Biochemist: The target is a DUF6271 family protein from Vibrio lentus, possibly a single domain of it: MRNVCLSLPTNRECKEAIKLLAYEAEYANRKFDINIKLLILDTSPKLVAQDNQSVLQSLKNDLSIEIIYLNEKEQDKLISDIIKNSGVEKPEKATYLMSPKGVSYGACTNRAFLISSAMGCDILLRAGFHFE

The starting design is an 84-residue minibinder: QYRFQVLFMGYDPEEDEIYVMYYDRKTRKIRLKSRSELTEEEWEEILEAVESGNGPSPGDDPDDDEPVAYRNDDPAIAVALLRQ

Folding the sequences together gives this model.
Amino acid sequence: MRNVCLSLPTNRECKEAIKLLAYEAEYANRKFDINIKLLILDTSPKLVAQDNQSVLQSLKNDLSIEIIYLNEKEQDKLISDIIKNSGVEKPEKATYLMSPKGVSYGACTNRAFLISSAMGCDILLRAGFHFE
Amino acid sequence: QYRFQVLFMGYDPEEDEIYVMYYDRKTRKIRLKSRSELTEEEWEEILEAVESGNGPSPGDDPDDDEPVAYRNDDPAIAVALLRQ
């Protein structure tokens, strides 16, 4: 059985995208013999992030898949902890390069892949949405 | 199976350096090295792994809505990342 992480990085309102992906992930989980998790990596301003998060309670009640939501502060903490626990050289450099405000393009994909790898997922699917 | 599993690649413009965080299957350790610290052979192995979808690279997202799949099917990597 494959362990699949479906990730949605967002920096804006995306409640409809969250719902769409959650139901699509549920369908895929039931139709194909896969263990799929939805990982939402939200760097929106605080009030927008809270609004995005508000749809999760009903989705978690309705669906069987695991849905993991992390705001920016939670992402920073989790990434820092993973890097420190890994025993890598220069953990502060790695944490800096993984920062959403850092200097690396593609930092959200980097964070998604590191988090999914630490969760034991063997495939990361990165979604991209246009919300208009 | 590639010797290295790339976990991330990042660019530091202040140093003008590419950094790679990767799992080395020979040593069973997670490493962070700059491009300057890697040998040409090591760099070529990293690029080959990334081109095969075994880890992200800095240029992986030129289009916002292109779906991308990355692979990490070695359970030893989760153990190495979660060392206690």
């Amino acid at each position: 059985m494959r362990n699949v992480c479906l990730s949605l990085p967002t920096n804006r309102e995306c409640k409809e995208a969250i719902k769409l992906l959650a139901y699509e992930a549920e369908y895929a989980n039931r139709k194909f013999d896969i263990n799929i998790k939805l990982l939402i990596l939200d760097t929106s301003p605080k009030l927008v992030a809270q609004d995005n998060q508000s749809v999760l309670q009903s989705l978690k009640n309705d669906l069987s898949i695991e849905i993991i939501y992390l705001n920016e502060k939670e992402q920073d903490k989790l990434i820092s902890d993973i890097i420190k626990n890994s025993g890598v050289e220069k953990p502060e450099k790695a944490t800096y390069l993984m920062s959403p405000k850092g200097v690396s393009y593609g930092a959200c994909t980097n964070r998604a892949f590191l988090i999914s790898s630490a969760m034991g997922c063997d495939i990361l699917l990165r979604a991209g949405f246009h919300f208009e | 199976q590639y010797r290295f599993q790339v976990l991330f690649m990042g660019y530091d413009p202040e140093e003008d350096e590419i950094y790679v965080m990767y799992y080395d299957r020979k040593t069973r350790k997670i490493r962070l090295k700059s491009r300057s610290e890697l040998t040409e052979e090591e760099w070529e192995e990293i690029l080959e792994a990334v081109e095969s979808g075994n880890g992200p690279s800095p240029g992986d997202d030129p289009d916002d809505d292109e779906p991308v799949a990355y692979r990490n099917d070695d359970p030893a990597i989760a153990v190495a990342l979660l060392r206690q």

Where do they meet?

Structural biologist: Binder strands 1 to 3 lie against target helices and a loop bearing Glu89, Lys90, Lys93 and Leu97. Strand 4 pairs with the target strand carrying Leu124 and Arg126, while helix 2 rests near target Ile82 and Ala118. All structures and binding effects here are predicted by computation, not measured in a laboratory.

Biochemist: What happens with the binder mutations P67E+Y70K?

Structural biologist: The modelled interface is about as good as before. In strand 4, Tyr70 packs against target Thr109, Phe113 and Leu124. Lysine keeps only the Phe113 packing and the backbone hydrogen bond to Leu124, a bond that needs no aromatic ring. Loop position 67 just grazes target Arg126 either way. The starting design remains the parent sequence.

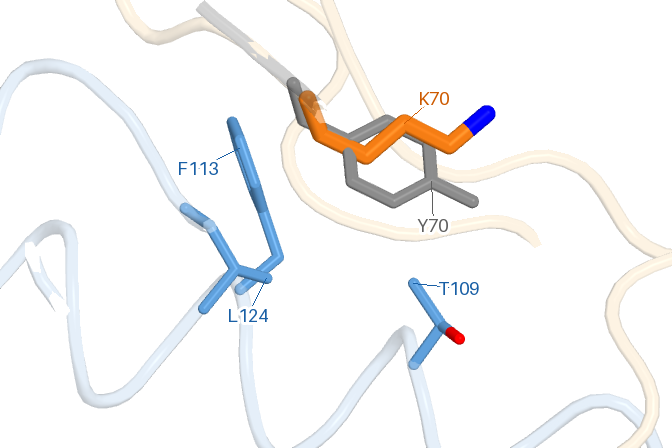
Y70K beside target Thr109, Phe113 and Leu124, with the old side chain gray, the new one orange and target residues blue. Each close-up shows one of several predicted models, with close polar atoms joined by dashes; the text follows the consensus of the predictions, so the two can differ.

Biochemist: And G10A+A80L?

Structural biologist: That candidate is predicted to improve binding and becomes the parent sequence. Gly10 in strand 1 has no steady contact, whereas alanine's methyl group meets the hydrophobic target Leu97. In helix 2, Leu80 only brushes target Asn85 and Ser86, as alanine does. The added packing may help, but neither mutation is isolated.

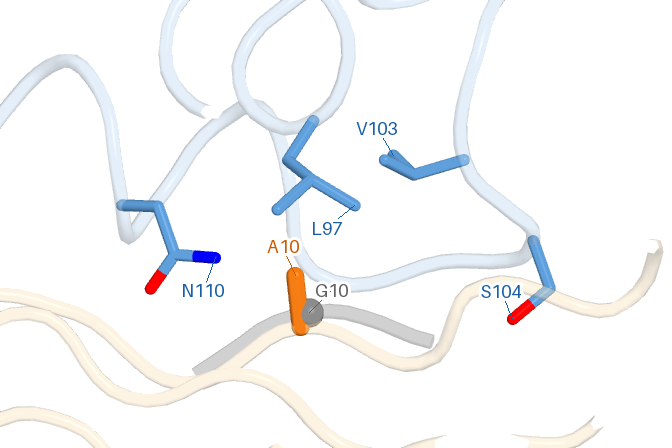
G10A with target Leu97, Val103, Ser104 and Asn110.

Biochemist: What about D64H+V68I?

Structural biologist: They are computed to be neutral, so neither is kept. Loop residue Asp64 has a backbone hydrogen bond to target Arg126 that histidine loses, and binder Glu66 loses its own. In strand 4, Ile68 preserves valine's backbone pairing and packing with Arg126, perhaps because both are beta-branched and suit strands.

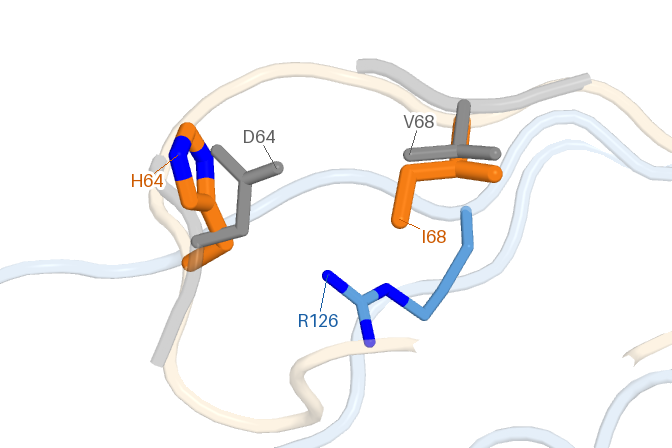
D64H+V68I near target Arg126.

Biochemist: How does I30H+R31I fare?

Structural biologist: It is level by the score, and the parent sequence stands. In strand 3, His30 retains isoleucine's contact with target Ser86 but loses Val88. Ile31 gives up arginine's salt bridge to target Glu89, and binder Leu32 loses its backbone bond there. Either these are dispensable or new packing on target Leu97 and Ser117 compensates.

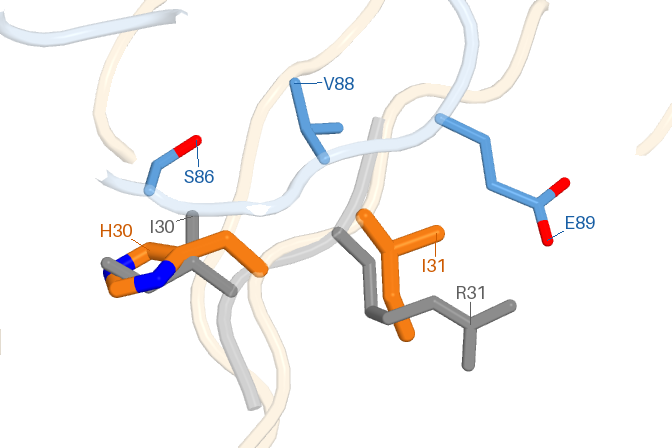
I30H+R31I with target Ser86, Val88 and Glu89.

Biochemist: What does A10D+L80S do?

Structural biologist: Little change in binding is expected, and both are set aside. Charged Asp10 loses alanine's packing on target Leu97, while Ser80 stays as peripheral as leucine. Binder Glu14 gains a hydrogen bond to target Tyr96, which could offset the loss. So the Ala10 contact looks less than essential.

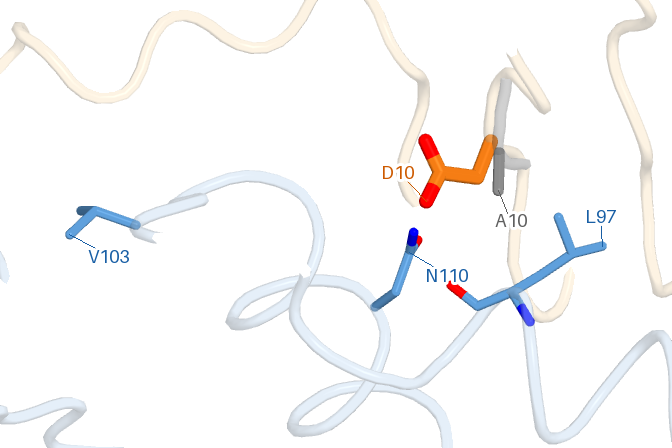
A10D with target Leu97, Val103 and Asn110.

Biochemist: And D65S+L80Y?

Structural biologist: The modelled interface holds steady, so the parent sequence stays. Loop residue Asp65 packs on target His130, whereas serine only skims Arg126, Gly128 and Phe129. Even a large tyrosine at binder position 80 hardly reaches the target, suggesting that this position accepts very different side chains.

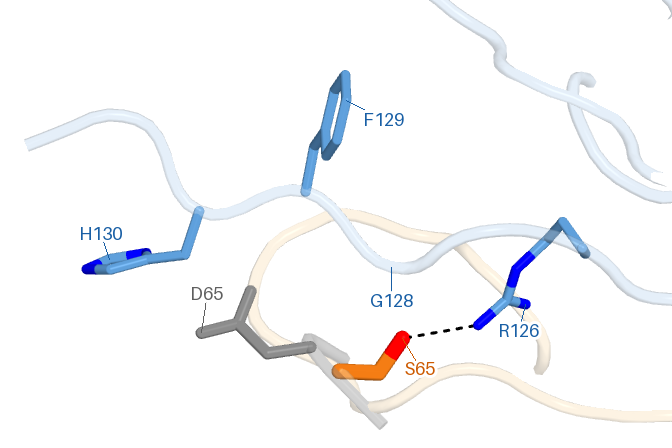
D65S with target Arg126, Gly128, Phe129 and His130.

Biochemist: What comes of Y19W+D65P?

Structural biologist: The pair is expected to help, and both mutations are carried forward. In strand 2, Tyr19 packs on target Lys93 and Leu97. Tryptophan also reaches Lys90, and its broad ring suits the hydrocarbon stretches of lysine side chains. Pro65 gives up the contact with target His130, but binder Asp60 gains a hydrogen bond to target Thr109 and a salt bridge to Arg126. Proline may stiffen the loop helpfully, though either mutation could be responsible.

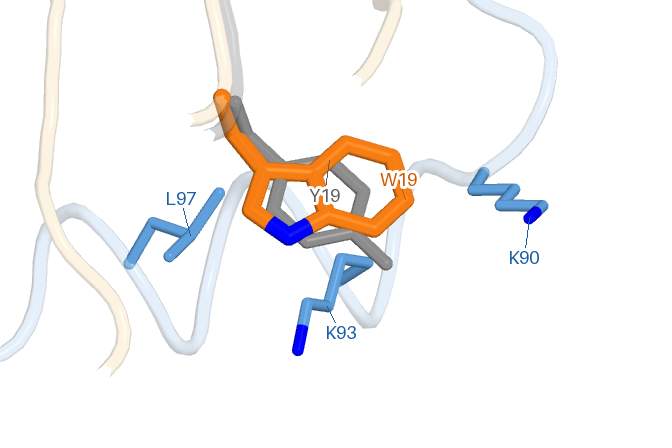
Y19W with target Lys90, Lys93 and Leu97.

Biochemist: What about S52N+R83G?

Structural biologist: Predicted binding is essentially unchanged, and neither is adopted. Position 52 in helix 1 has no steady contact as serine or asparagine. Near the binder's C-terminus, arginine and glycine at 83 both just graze target Asn85. There is probably little to gain or lose so far out.

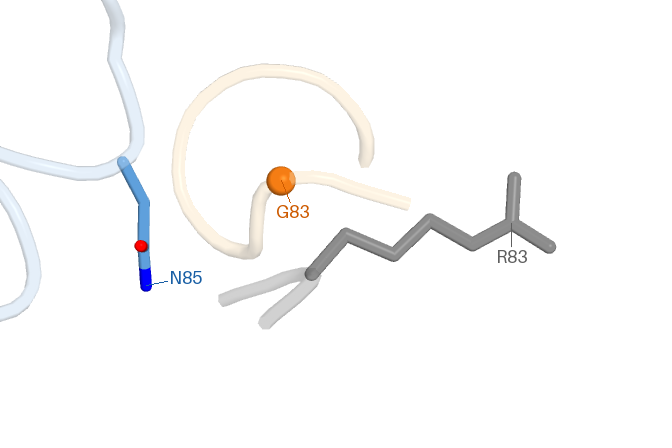
R83G near target Asn85.

Biochemist: And R31M+D61L?

Structural biologist: That candidate is inferior by the score and is dropped. Met31 cannot form arginine's salt bridge to target Glu89. In the loop, Leu61 trades aspartate's backbone bond to target Arg126 for packing on Tyr105, and binder Asp60 loses its bond to target Thr109. Since the Glu89 bridge disappears without penalty in I30H+R31I, the loop disturbance is the likelier cause.

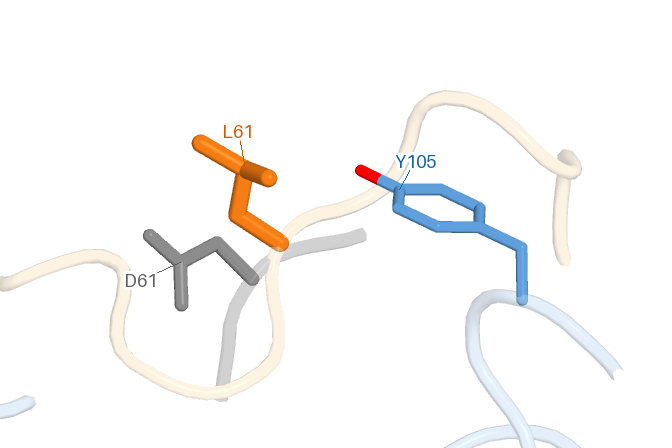
D61L beside target Tyr105.

Biochemist: How does W19Y+P56V compare?

Structural biologist: The modelled interface deteriorates, so Trp19 and Pro56 stay. Tyrosine keeps target Lys93 and Leu97 but no longer reaches Lys90. Loop residue Val56 retains proline's packing on target Phe113 and adds Thr109. This fits a preference for the larger ring at 19, although losing proline's rigidity could also matter.

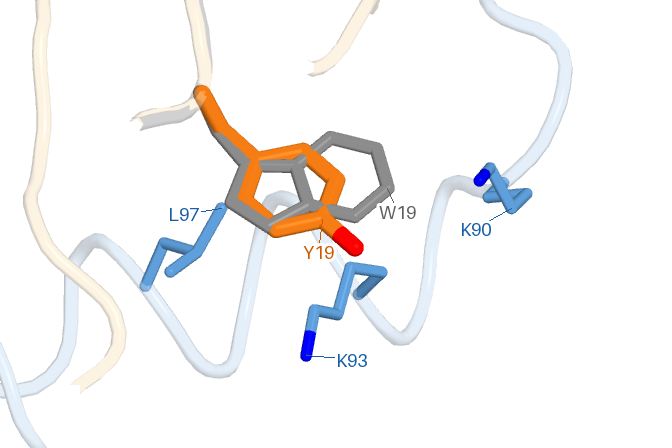
W19Y with target Lys90, Lys93 and Leu97.

Biochemist: What about D64S+P65D?

Structural biologist: It is predicted to impair binding and is not kept. Ser64 loses aspartate's backbone bond to target Arg126, while position 65 remains marginal. Binder Asp60 also loses its salt bridge to Arg126 and its bond to target Thr109. Because D64H is tolerated in an earlier candidate, I suspect that removing the proline loosens the loop.

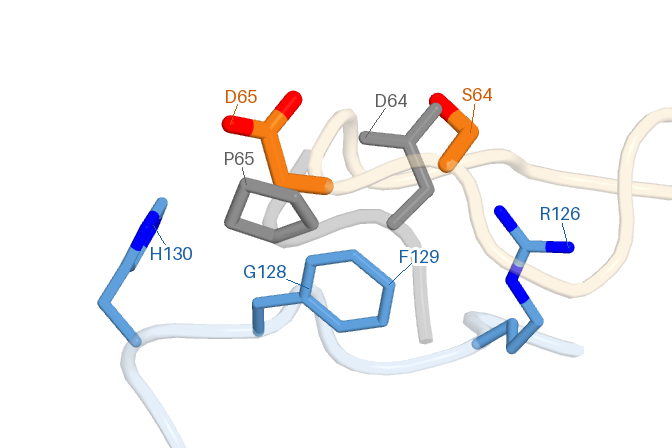
D64S+P65D with target Arg126, Gly128, Phe129 and His130.

Biochemist: And M9H+E66N?

Structural biologist: They are computed to be unfavorable, leaving the parent sequence in place. His9 in strand 1 keeps methionine's backbone bond to target Asn110, and loop position 66 only brushes target Arg126 before and after. Those contacts don't explain the result. The effect may be indirect, since binder Asp60 again loses its bond to target Thr109.

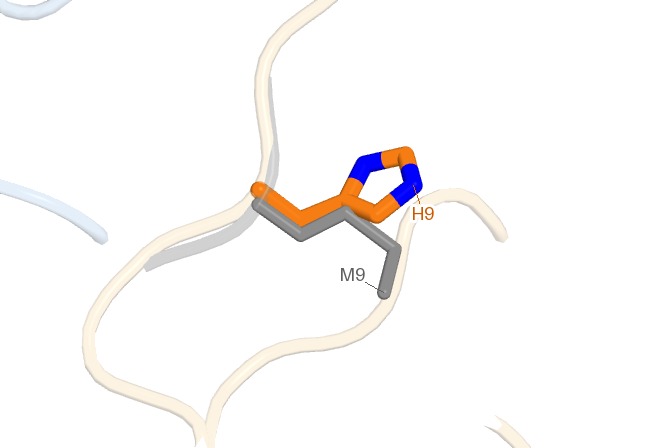
M9H, with no target residue close enough to be drawn.

Biochemist: What does V6Y+I30V give?

Structural biologist: A candidate that is superior by the score, and it becomes the parent sequence. In strand 1, Tyr6 hardly touches target Phe113, just like valine. In strand 3, Ile30 packs only on target Ser86 at this stage, while the smaller valine also meets Val88, a good hydrophobic match. Binder Pro62 gains packing on target Pro9, but other contacts vanish, so the cause is uncertain.

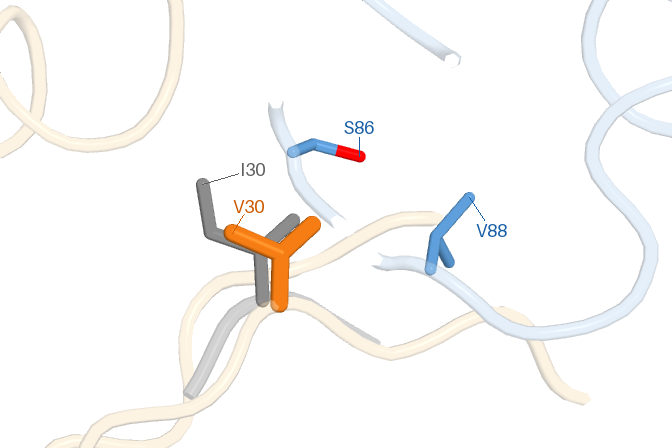
I30V with target Ser86 and Val88.

Biochemist: And Y11D+E15D?

Structural biologist: The pair is expected to hurt and is discarded. Position 11 in strand 1 lies loosely near target Val103 either way, and loop residue Asp15 keeps glutamate's salt bridge to target Lys93. However, binder Trp19 loses target Lys90, and binder Val68 stops packing on target Arg126. Swapping a ring for a charge might unsettle the binder's sheet.

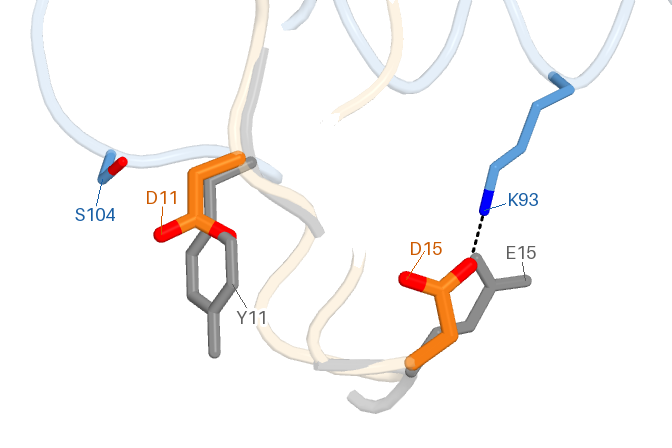
Y11D+E15D with target Lys93 and Ser104.

Biochemist: How about R71Q+L81I?

Structural biologist: The modelled interface deteriorates sharply, so neither is retained. In helix 2, Leu81 packs against target Ile82, Ser86, Ser117 and Ala118, and its backbone bonds to Asn85. Isoleucine keeps only Ile82. Position 71 in strand 4 is marginal with either side chain. Isoleucine branches closer to the backbone and probably fits this pocket poorly, though it is not tested alone.

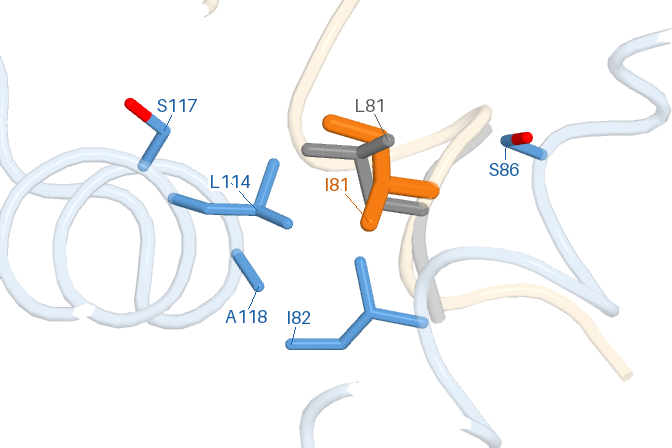
L81I with target Ile82, Ser86, Leu114, Ser117 and Ala118.

Biochemist: What happens with F8M+P65R?

Structural biologist: It is predicted to impair binding, and the parent sequence stays. Met8 in strand 1 keeps phenylalanine's packing on target Met98 and Asn110 and adds Leu97. Arg65 is as peripheral as proline, yet binder Asp60 loses packing on target Arg126 and binder Asp64 loses its backbone bond there. A looser loop would fit, but so would a need for the rigid ring at 8.

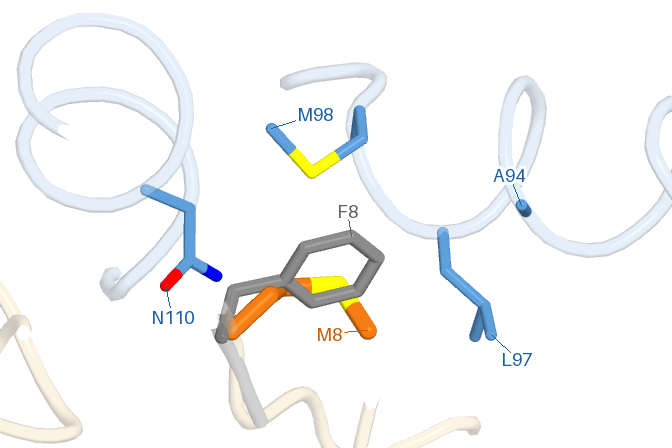
F8M with target Ala94, Leu97, Met98 and Asn110.

Biochemist: And D63S+V68L?

Structural biologist: That is computed to be strongly unfavorable and is rejected. Loop residue Ser63 loses aspartate's faint contact with target Arg12, and binder Pro62 leaves target Pro9. Leu68 keeps valine's backbone pairing and packing with target Arg126. Such small changes don't account for so large a drop. Leucine lacks the beta branch shared by valine and the tolerated isoleucine, which may matter in a strand.

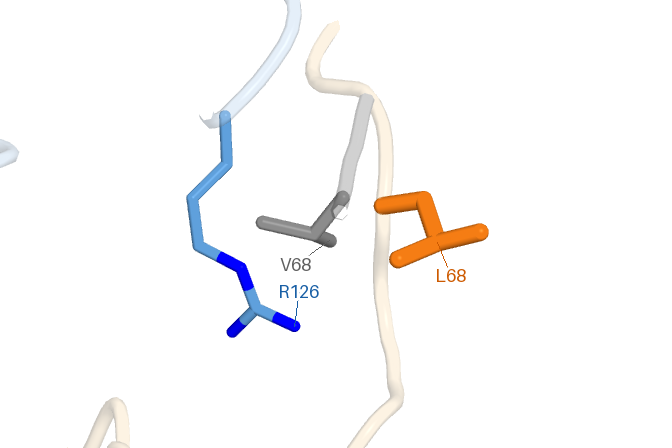
V68L beside target Arg126.

Biochemist: What about A78G+R83Y?

Structural biologist: It makes no appreciable predicted difference, so neither is taken up. Without alanine's methyl group, Gly78 in helix 2 stops packing on target Ala118, and Tyr83 lacks even arginine's slight touch on target Asn85. New contacts from binder Pro75 to target Gly120 and from binder Leu82 to target Asn85 may compensate.

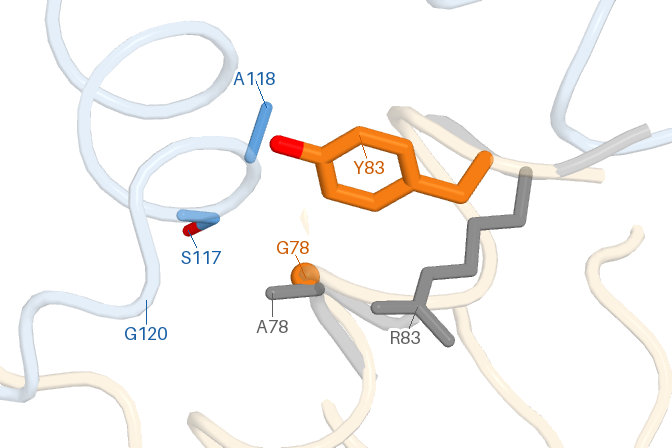
A78G+R83Y with target Ser117, Ala118 and Gly120.

Biochemist: Which design is best overall?

Structural biologist: The one carrying V6Y+G10A+Y19W+I30V+D65P+A80L. It is far superior to the start by the score, and its interface is predicted with confidence. Its sequence is: QYRFQYLFMAYDPEEDEIWVMYYDRKTRKVRLKSRSELTEEEWEEILEAVESGNGPSPGDDPDDPEPVAYRNDDPAIAVLLLRQ

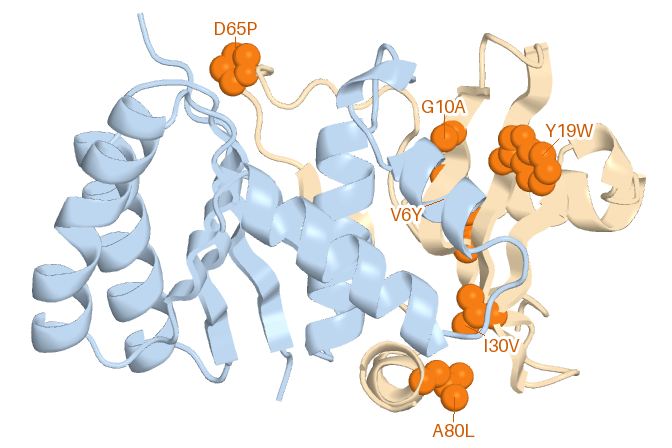
The final complex, with the target pale blue, the binder pale orange and side chains that differ from the start as orange spheres.

Biochemist: So what does this target want from a binder?

Structural biologist: With the caution that every mutation is judged in a pair, the predictions favor hydrophobic packing on the target's helices. That means leucine at binder position 81 against target Ile82 and Ala118, tryptophan at 19 across target Lys90, Lys93 and Leu97, phenylalanine at 8 on target Met98, and valine at 30 by target Val88. Binder Asp12 and Glu15 supply acidic partners for target Lys93, as Glu37 does for Lys90.

They also favor backbone pairing from binder positions 68, 70 and 72 to target Arg126, Leu124 and Asp122, with a beta-branched side chain at 68. The preceding loop does best with its aspartates intact and proline at 65, which may hold binder Asp60 against target Thr109 and Arg126. Binder positions 52, 80 and 83 appear permissive.

The predictions argue against removing that proline, stripping acids from the loop, or assuming that similar side chains are interchangeable: the candidates containing L81I and V68L have the largest predicted losses.